Client: The target is a bacterial response regulator transcription factor: MIRVFLADDHAVVRRGIQSLLETTGEMTVIATASDGREVLQSPLLAACEVLVLDLSLPRVSGSEVLRQVHARLPALPVLILSMYPEDQHGLHLLREGAAAYLSKDRSPEELIAAIRALARGERYLTDLIAGKALHDHDRAGPPHERLTAREHQVFLLIIQGRTVAEIAAELDLHSSTVSNNLRQIKAKLGACSLGELVGYAHRAGLAG

The starting design is a 66-residue minibinder: MSERQRRELDELVRELKEMVERYRRGEGSRSELKHVIWLLRLLIEYSPDNREEARRLKREAERMLQ

Predicted complex (target, then binder):
Amino acid sequence: MIRVFLADDHAVVRRGIQSLLETTGEMTVIATASDGREVLQSPLLAACEVLVLDLSLPRVSGSEVLRQVHARLPALPVLILSMYPEDQHGLHLLREGAAAYLSKDRSPEELIAAIRALARGERYLTDLIAGKALHDHDRAGPPHERLTAREHQVFLLIIQGRTVAEIAAELDLHSSTVSNNLRQIKAKLGACSLGELVGYAHRAGLAG
Amino acid sequence: MSERQRRELDELVRELKEMVERYRRGEGSRSELKHVIWLLRLLIEYSPDNREEARRLKREAERMLQ
């Protein structure tokens, strides 16, 4: 039985995925979480063979969960499952250590196939992500891929509605440092306001 | 498929139906309805007993997003 940890903030989605995986007779959901803090604090995180992780988790985002899980448990494959298209987030998250990225518009069979591959120690790439990886080898990617690691952290937190003070506290930074990061993010993304940053995030499929 | 699994899938269909009805009354979000559609695709494939109802609900939900 492949032991799966499932993190998604929608109860109906967690129940639906659990029912799907259990119909295979080869997978079991050993733990669930409705937010990113629950994932990071779970005593069952080291006991699972695959983490299925939604990006749009409250408290600690799915991308931050990915970073922390990959740092602590580098052998644990993480499958990102998101409502957003693969060509907007997928390559960046794979570069940060995700073993797979699937859009929720993919067939259920692909979710099962991805979990099987990850449990064997393989990666799972869709045709769309593989094509984008080849294309980006030859040219610059979307503007948000030019953000530094810190700028990317600040950007994801600001579009989730965190204040500068909350971001500063969470990242252990001075508020002036966060404000400077936001200035650089706005410049790199061509945005003049927080509203334009949120608009960019929606167009790029980064708002979850 | 066990009897427990069948009951869980039947309960899921009832919950998804209620979510479609709530959206029709203006009480849900487009994001929530998109999740419902994705889960109905699961049911069409993996729940023979619910396949016809899941197809009907999915078509209804898709029309509501248009």

Where do they meet?

Consultant: The binder's first two helices cover a mostly nonpolar target patch including V12, V13, G16, I17, L20 and P108, bordered by charged R15, E22, K104 and E109. Every structure and binding change here is a computed prediction, not a measurement. Each trial mutates the parent, the best binder so far.

Client: Tighter or looser binding after L9F and L42I?

Consultant: Much tighter, as predicted, so this becomes the parent. On helix 1, L9 only grazes target S19 and T23, whereas the larger phenylalanine packs against both. On helix 2, I42 keeps leucine's contacts with target L20 and P108. The ring's extra coverage plausibly helps, though either mutation could contribute.

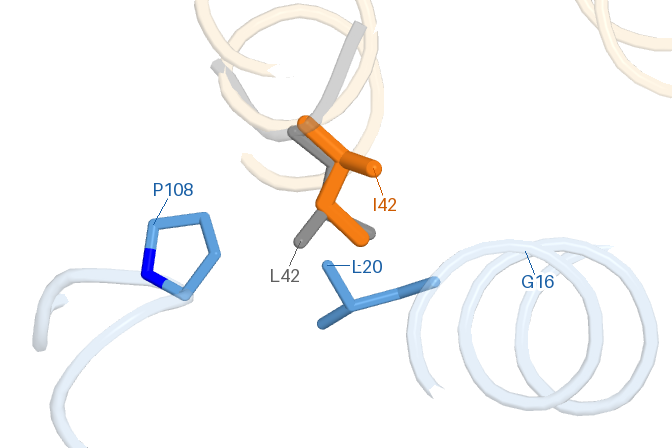
L42I near target G16, L20 and P108, with the old side chain gray, the new one orange and target residues blue. Dashes in these pictures mark polar contacts in a single prediction; the text follows the consensus of the predictions, so the two can differ.

Client: What's the binding outcome of L39A with E45R?

Consultant: A large predicted reduction. R45 turns a like-charge encounter with target E109 into a salt bridge, but stops packing on P108. Meanwhile, alanine gives up most of L39's contact with target V12, V13 and G16. The lost packing probably outweighs the better charge pairing.

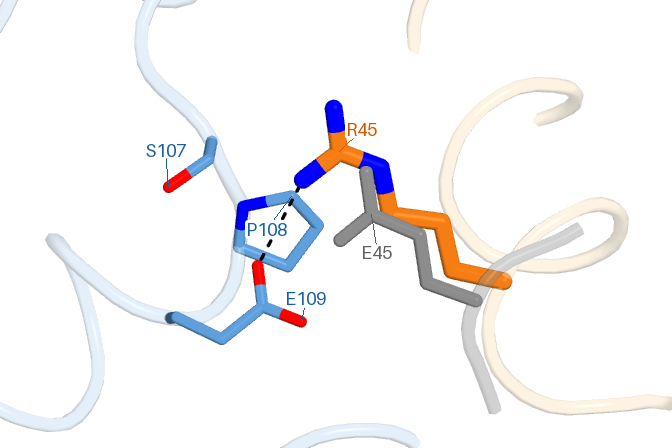
E45R beside target S107, P108 and E109.

Client: What consequence do L12V and L16T have for binding?

Consultant: Predicted binding becomes far weaker. The binder's residue 12 shifts from target G16 to R15, and its residue 16 loses a light touch on target V12. Both replacements are shorter and beta-branched, so they may also suit helix 1 less well.

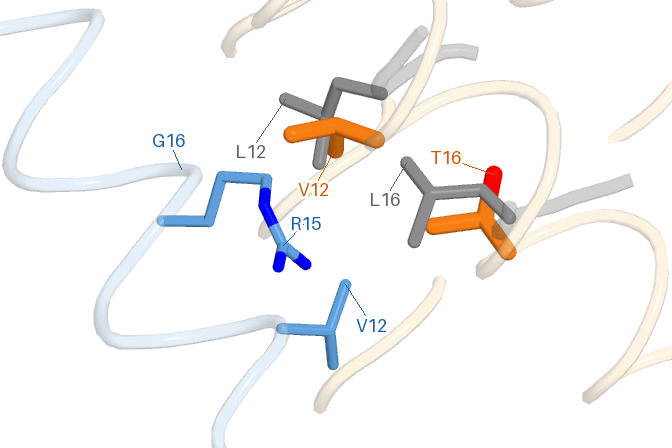
L12V and L16T with target V12, R15 and G16.

Client: Would L39A with R41F strengthen the binder's grip?

Consultant: No, the modelled grip weakens greatly. Alanine again leaves the nonpolar patch poorly covered, just brushing target V13. F41 rests on target R106 and S107 but cannot make arginine's hydrogen bond to the D105 backbone. Either loss could matter.

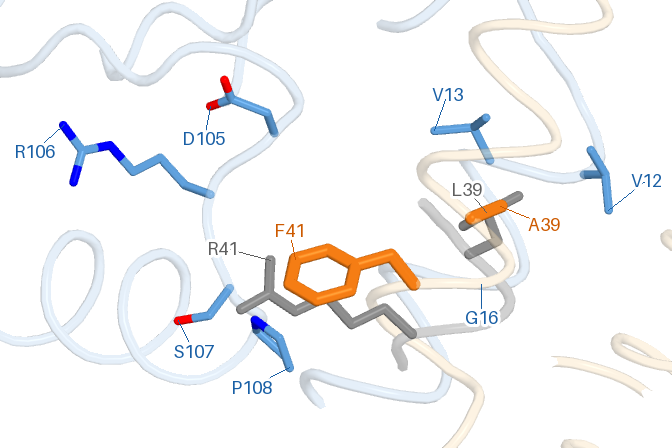
R41F and L39A with target V12, V13, G16 and D105 through P108.

Client: Tighter or looser after E15K and E45Y?

Consultant: Predicted to be much looser. Binder E15 forms a salt bridge with target R15 and packs on V12; lysine, positive like R15, keeps neither contact. Y45 still packs on target P108 and removes the charge conflict with E109, so the charge reversal is the likelier cause.

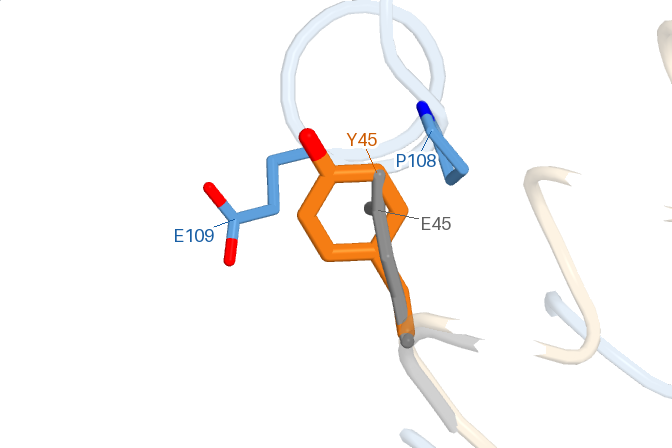
E45Y near target P108 and E109.

Client: What's the outcome of L39Q with Y46I?

Consultant: A steep predicted reduction, with no reliable binding pose. Glutamine puts a polar amide where leucine covers target V12, V13 and G16. Isoleucine replaces a ring reaching target L20, T23, P108 and E109. Both could disrupt packing, but the new contacts are uncertain.

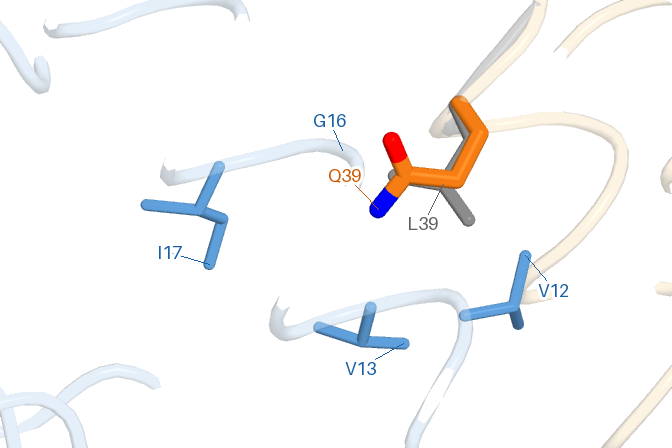
L39Q laid onto the parent's pose, near target V12, V13, G16 and I17.

Client: What do H35S and W38R do to binding?

Consultant: It becomes far weaker in the prediction, and the binder's placement is uncertain. In the parent, H35 packs on target V13, M83 and K104 and hydrogen-bonds to K104, while W38 covers I17, L81 and K104. Serine is probably too small, and arginine would bring positive charge into nonpolar surroundings beside a lysine.

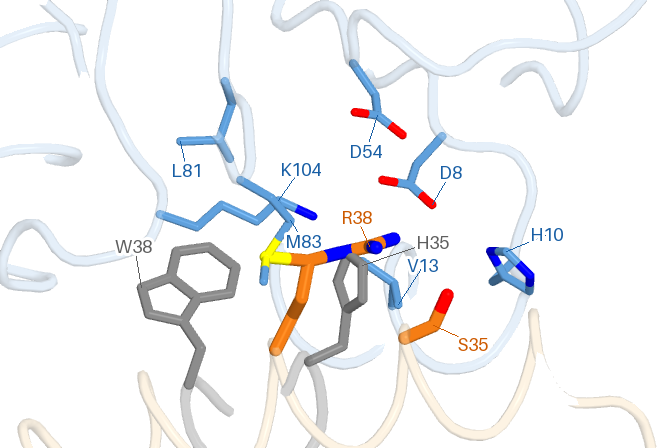
W38R and H35S with target H10, V13, L81, M83 and K104.

Client: Would W38F with L39G strengthen the grip?

Consultant: No, the predicted grip is much weaker. F38 packs on target V13, I17 and K104, but loses L81 and tryptophan's hydrogen bonds to the K104 and R106 backbone. G39 has no steady target contact, and glycine tends to destabilize helices. This pair alone cannot separate those effects.

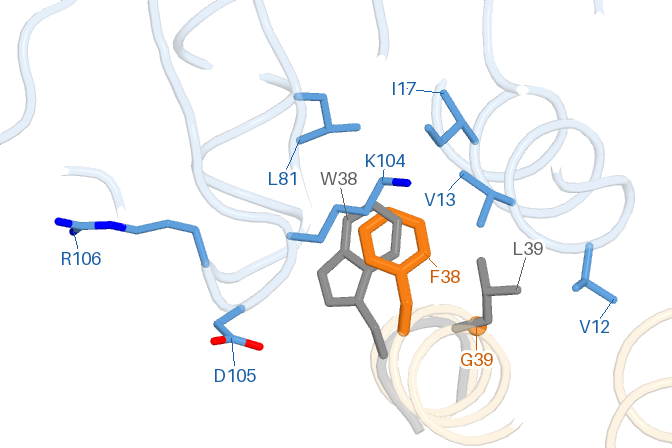
W38F and L39G with target V12, V13, I17, L81 and K104.

Client: Tighter or looser after F9L and H35N?

Consultant: Far looser, by prediction. Back as leucine, binder residue 9 only skims target S19. N35 retains the hydrogen bond to target K104 and contact with V13, but no longer packs on M83 or K104. That suggests the rings supply useful surface.

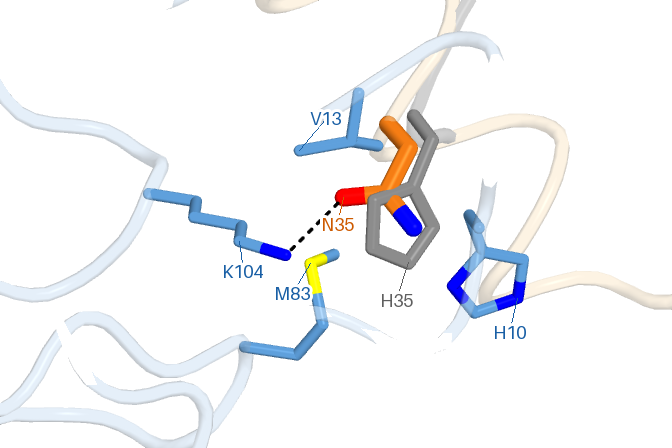
H35N among target H10, V13, M83 and K104.

Client: What's the outcome of F9L with E45D?

Consultant: A large computed reduction. L9 again gives up the packing on target S19 and T23. The shorter D45 loses target P108 while keeping a negative charge near E109, so it apparently sheds a useful contact without relieving the repulsion.

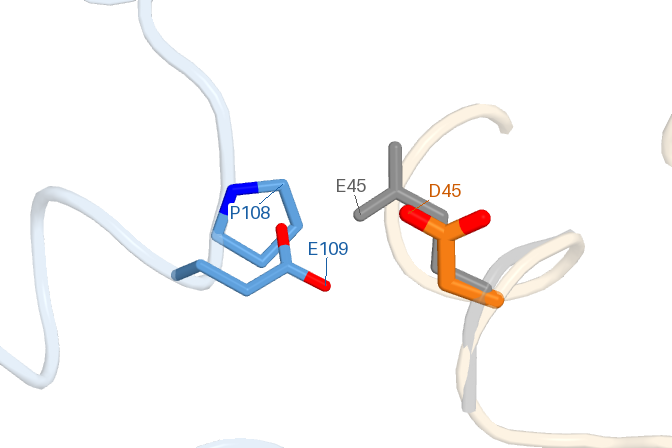
E45D next to target P108 and E109.

Client: What consequence do L12Y and E45D have?

Consultant: Modelled binding becomes much weaker. Y12 packs on target V12 and G16 and hydrogen-bonds to the V12 backbone, yet binder L39 loses G16, and D45 hardly reaches target P108. The bulky tyrosine may crowd L39, although the aspartate could also be responsible.

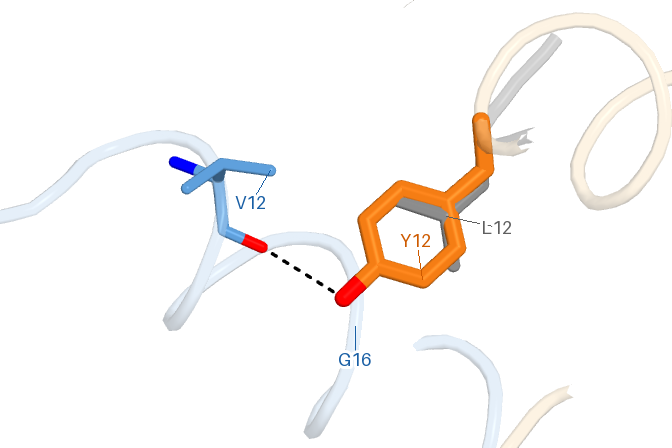
L12Y against target V12 and G16.

Client: Would Q5I with W38F strengthen the grip?

Consultant: Yes, it strengthens predicted binding, and this becomes the parent. On helix 1, I5 trades glutamine's hydrogen bond to the target E22 backbone for packing on E22 and T23. F38 keeps target I17 and K104 without tryptophan's hydrogen bonds. Those bonds therefore seem dispensable, which points to L39G as the main problem in the earlier pairing.

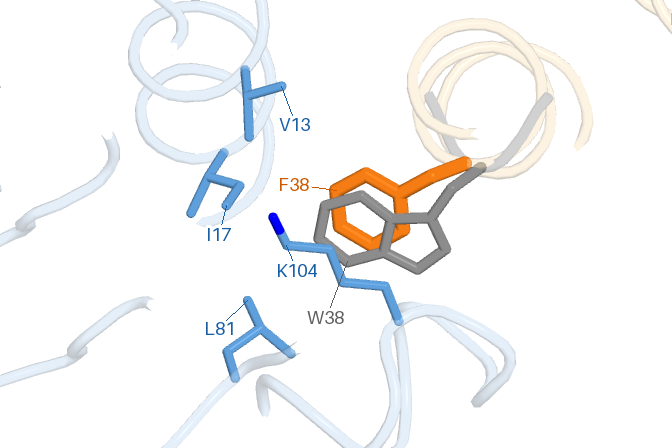
W38F with target V13, I17, L81 and K104, the old binder laid onto the new pose.

Client: Tighter or looser after L12A and K34A?

Consultant: Much looser in the model, which finds no dependable pose. In this parent, L12 only brushes target V12 and G16, and K34 packs on M83. Those modest contacts don't readily explain the drop; L12 may also support the binder's own fold.

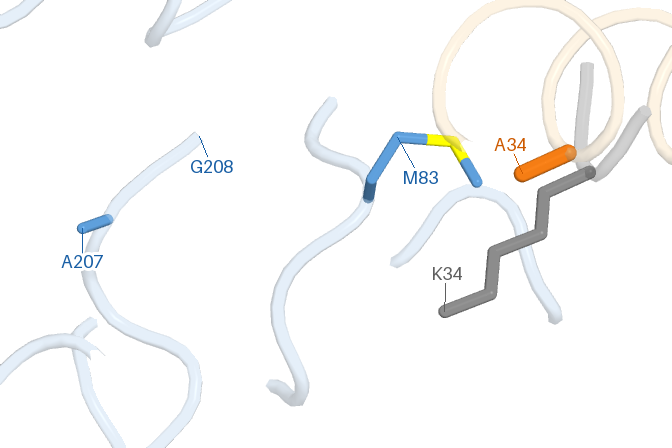
K34A near target M83, A207 and G208.

Client: What's the outcome of I5T with E15D?

Consultant: No meaningful predicted shift, so the parent stays. T5 only lightly touches target S19, E22 and T23, while D15 preserves the salt bridge to target R15. Charge seems to matter more than length at binder position 15, and snug packing at position 5 looks optional.

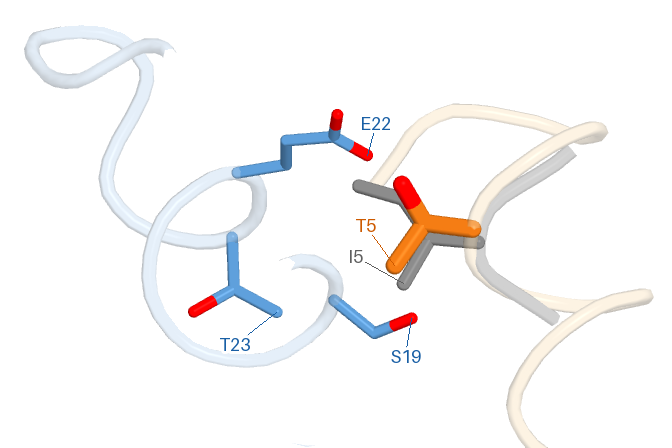
I5T beside target S19, E22 and T23.

Client: What do S31N and L39Y do to binding?

Consultant: It is predicted to become far weaker, without a trustworthy pose. Binder S31 has no steady target contact, so suspicion falls on position 39. Tyrosine may be too bulky for the space leucine fills against target V12, V13 and G16.

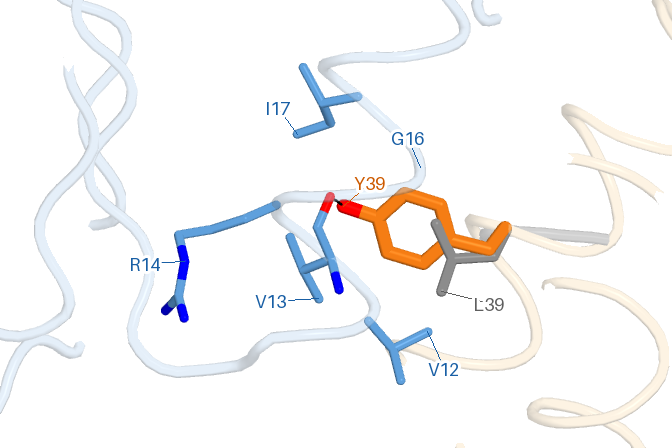
L39Y near target V12, V13, G16 and I17.

Client: Would F9S with Y46H strengthen the grip?

Consultant: No, the expected grip weakens sharply. S9 merely grazes target S19 and loses T23. H46 keeps target L20 but loses tyrosine's contacts with P108 and I112. Both smaller, more polar side chains cover less of the target, which likely explains the drop.

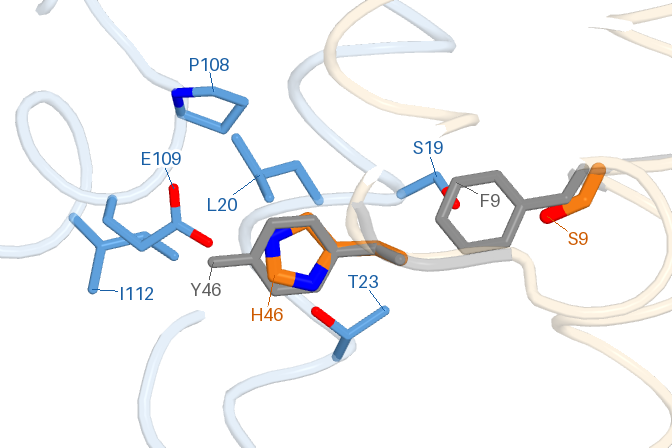
Y46H and F9S with target S19, L20, T23, P108 and I112.

Client: Tighter or looser after E45N and Y46I?

Consultant: Far looser, as modelled. N45 hydrogen-bonds to target E109 and packs on P108, but I46 leaves P108 and I112 for S19 and T23, keeping L20. Binder I5 and F9 both lose target T23, suggesting that isoleucine disturbs their packing.

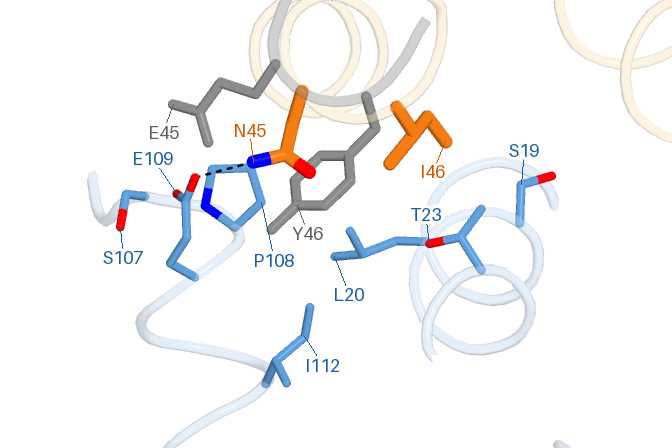
Y46I and E45N with target S19, L20, T23, P108, E109 and I112.

Client: Which design is best overall?

Consultant: The one carrying Q5I, L9F, W38F and L42I, with a confident modelled interface and far better predicted binding than the start: MSERIRREFDELVRELKEMVERYRRGEGSRSELKHVIFLLRILIEYSPDNREEARRLKREAERMLQ

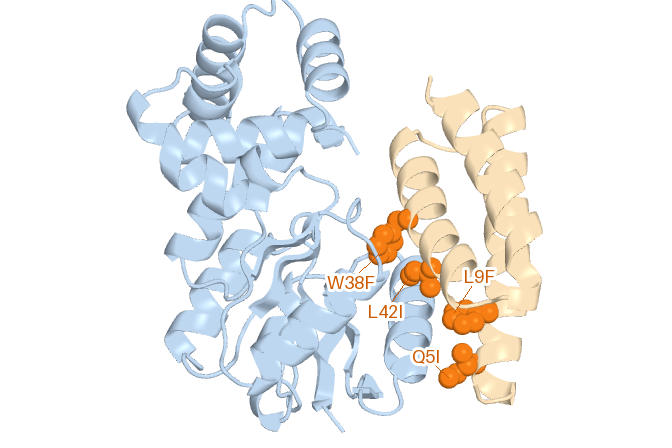
The final complex, target pale blue and binder pale orange, with side chains that differ from the start as orange spheres.

Client: What does this target want from a binder?

Consultant: The predictions favor well-fitted nonpolar packing, though paired mutations make individual credit tentative. On the binder's helix 2, they favor L39 over target V12, V13 and G16, F38 against I17 and K104, I42 on L20 and P108, and Y46 spanning L20, P108 and I112. Binder H35 adds packing and a hydrogen bond at target K104. On helix 1, they favor F9 over target S19 and T23, leucine at 12, and an acidic residue at 15 facing target R15; position 5 seems more forgiving.

They disfavor small, polar or oversized replacements for L39, smaller side chains at 9, 35 and 46, and positive charge at 15 or 38. Relieving the charge conflict between binder E45 and target E109 never makes up for the accompanying mutation, so the predictions favor protecting the packing first.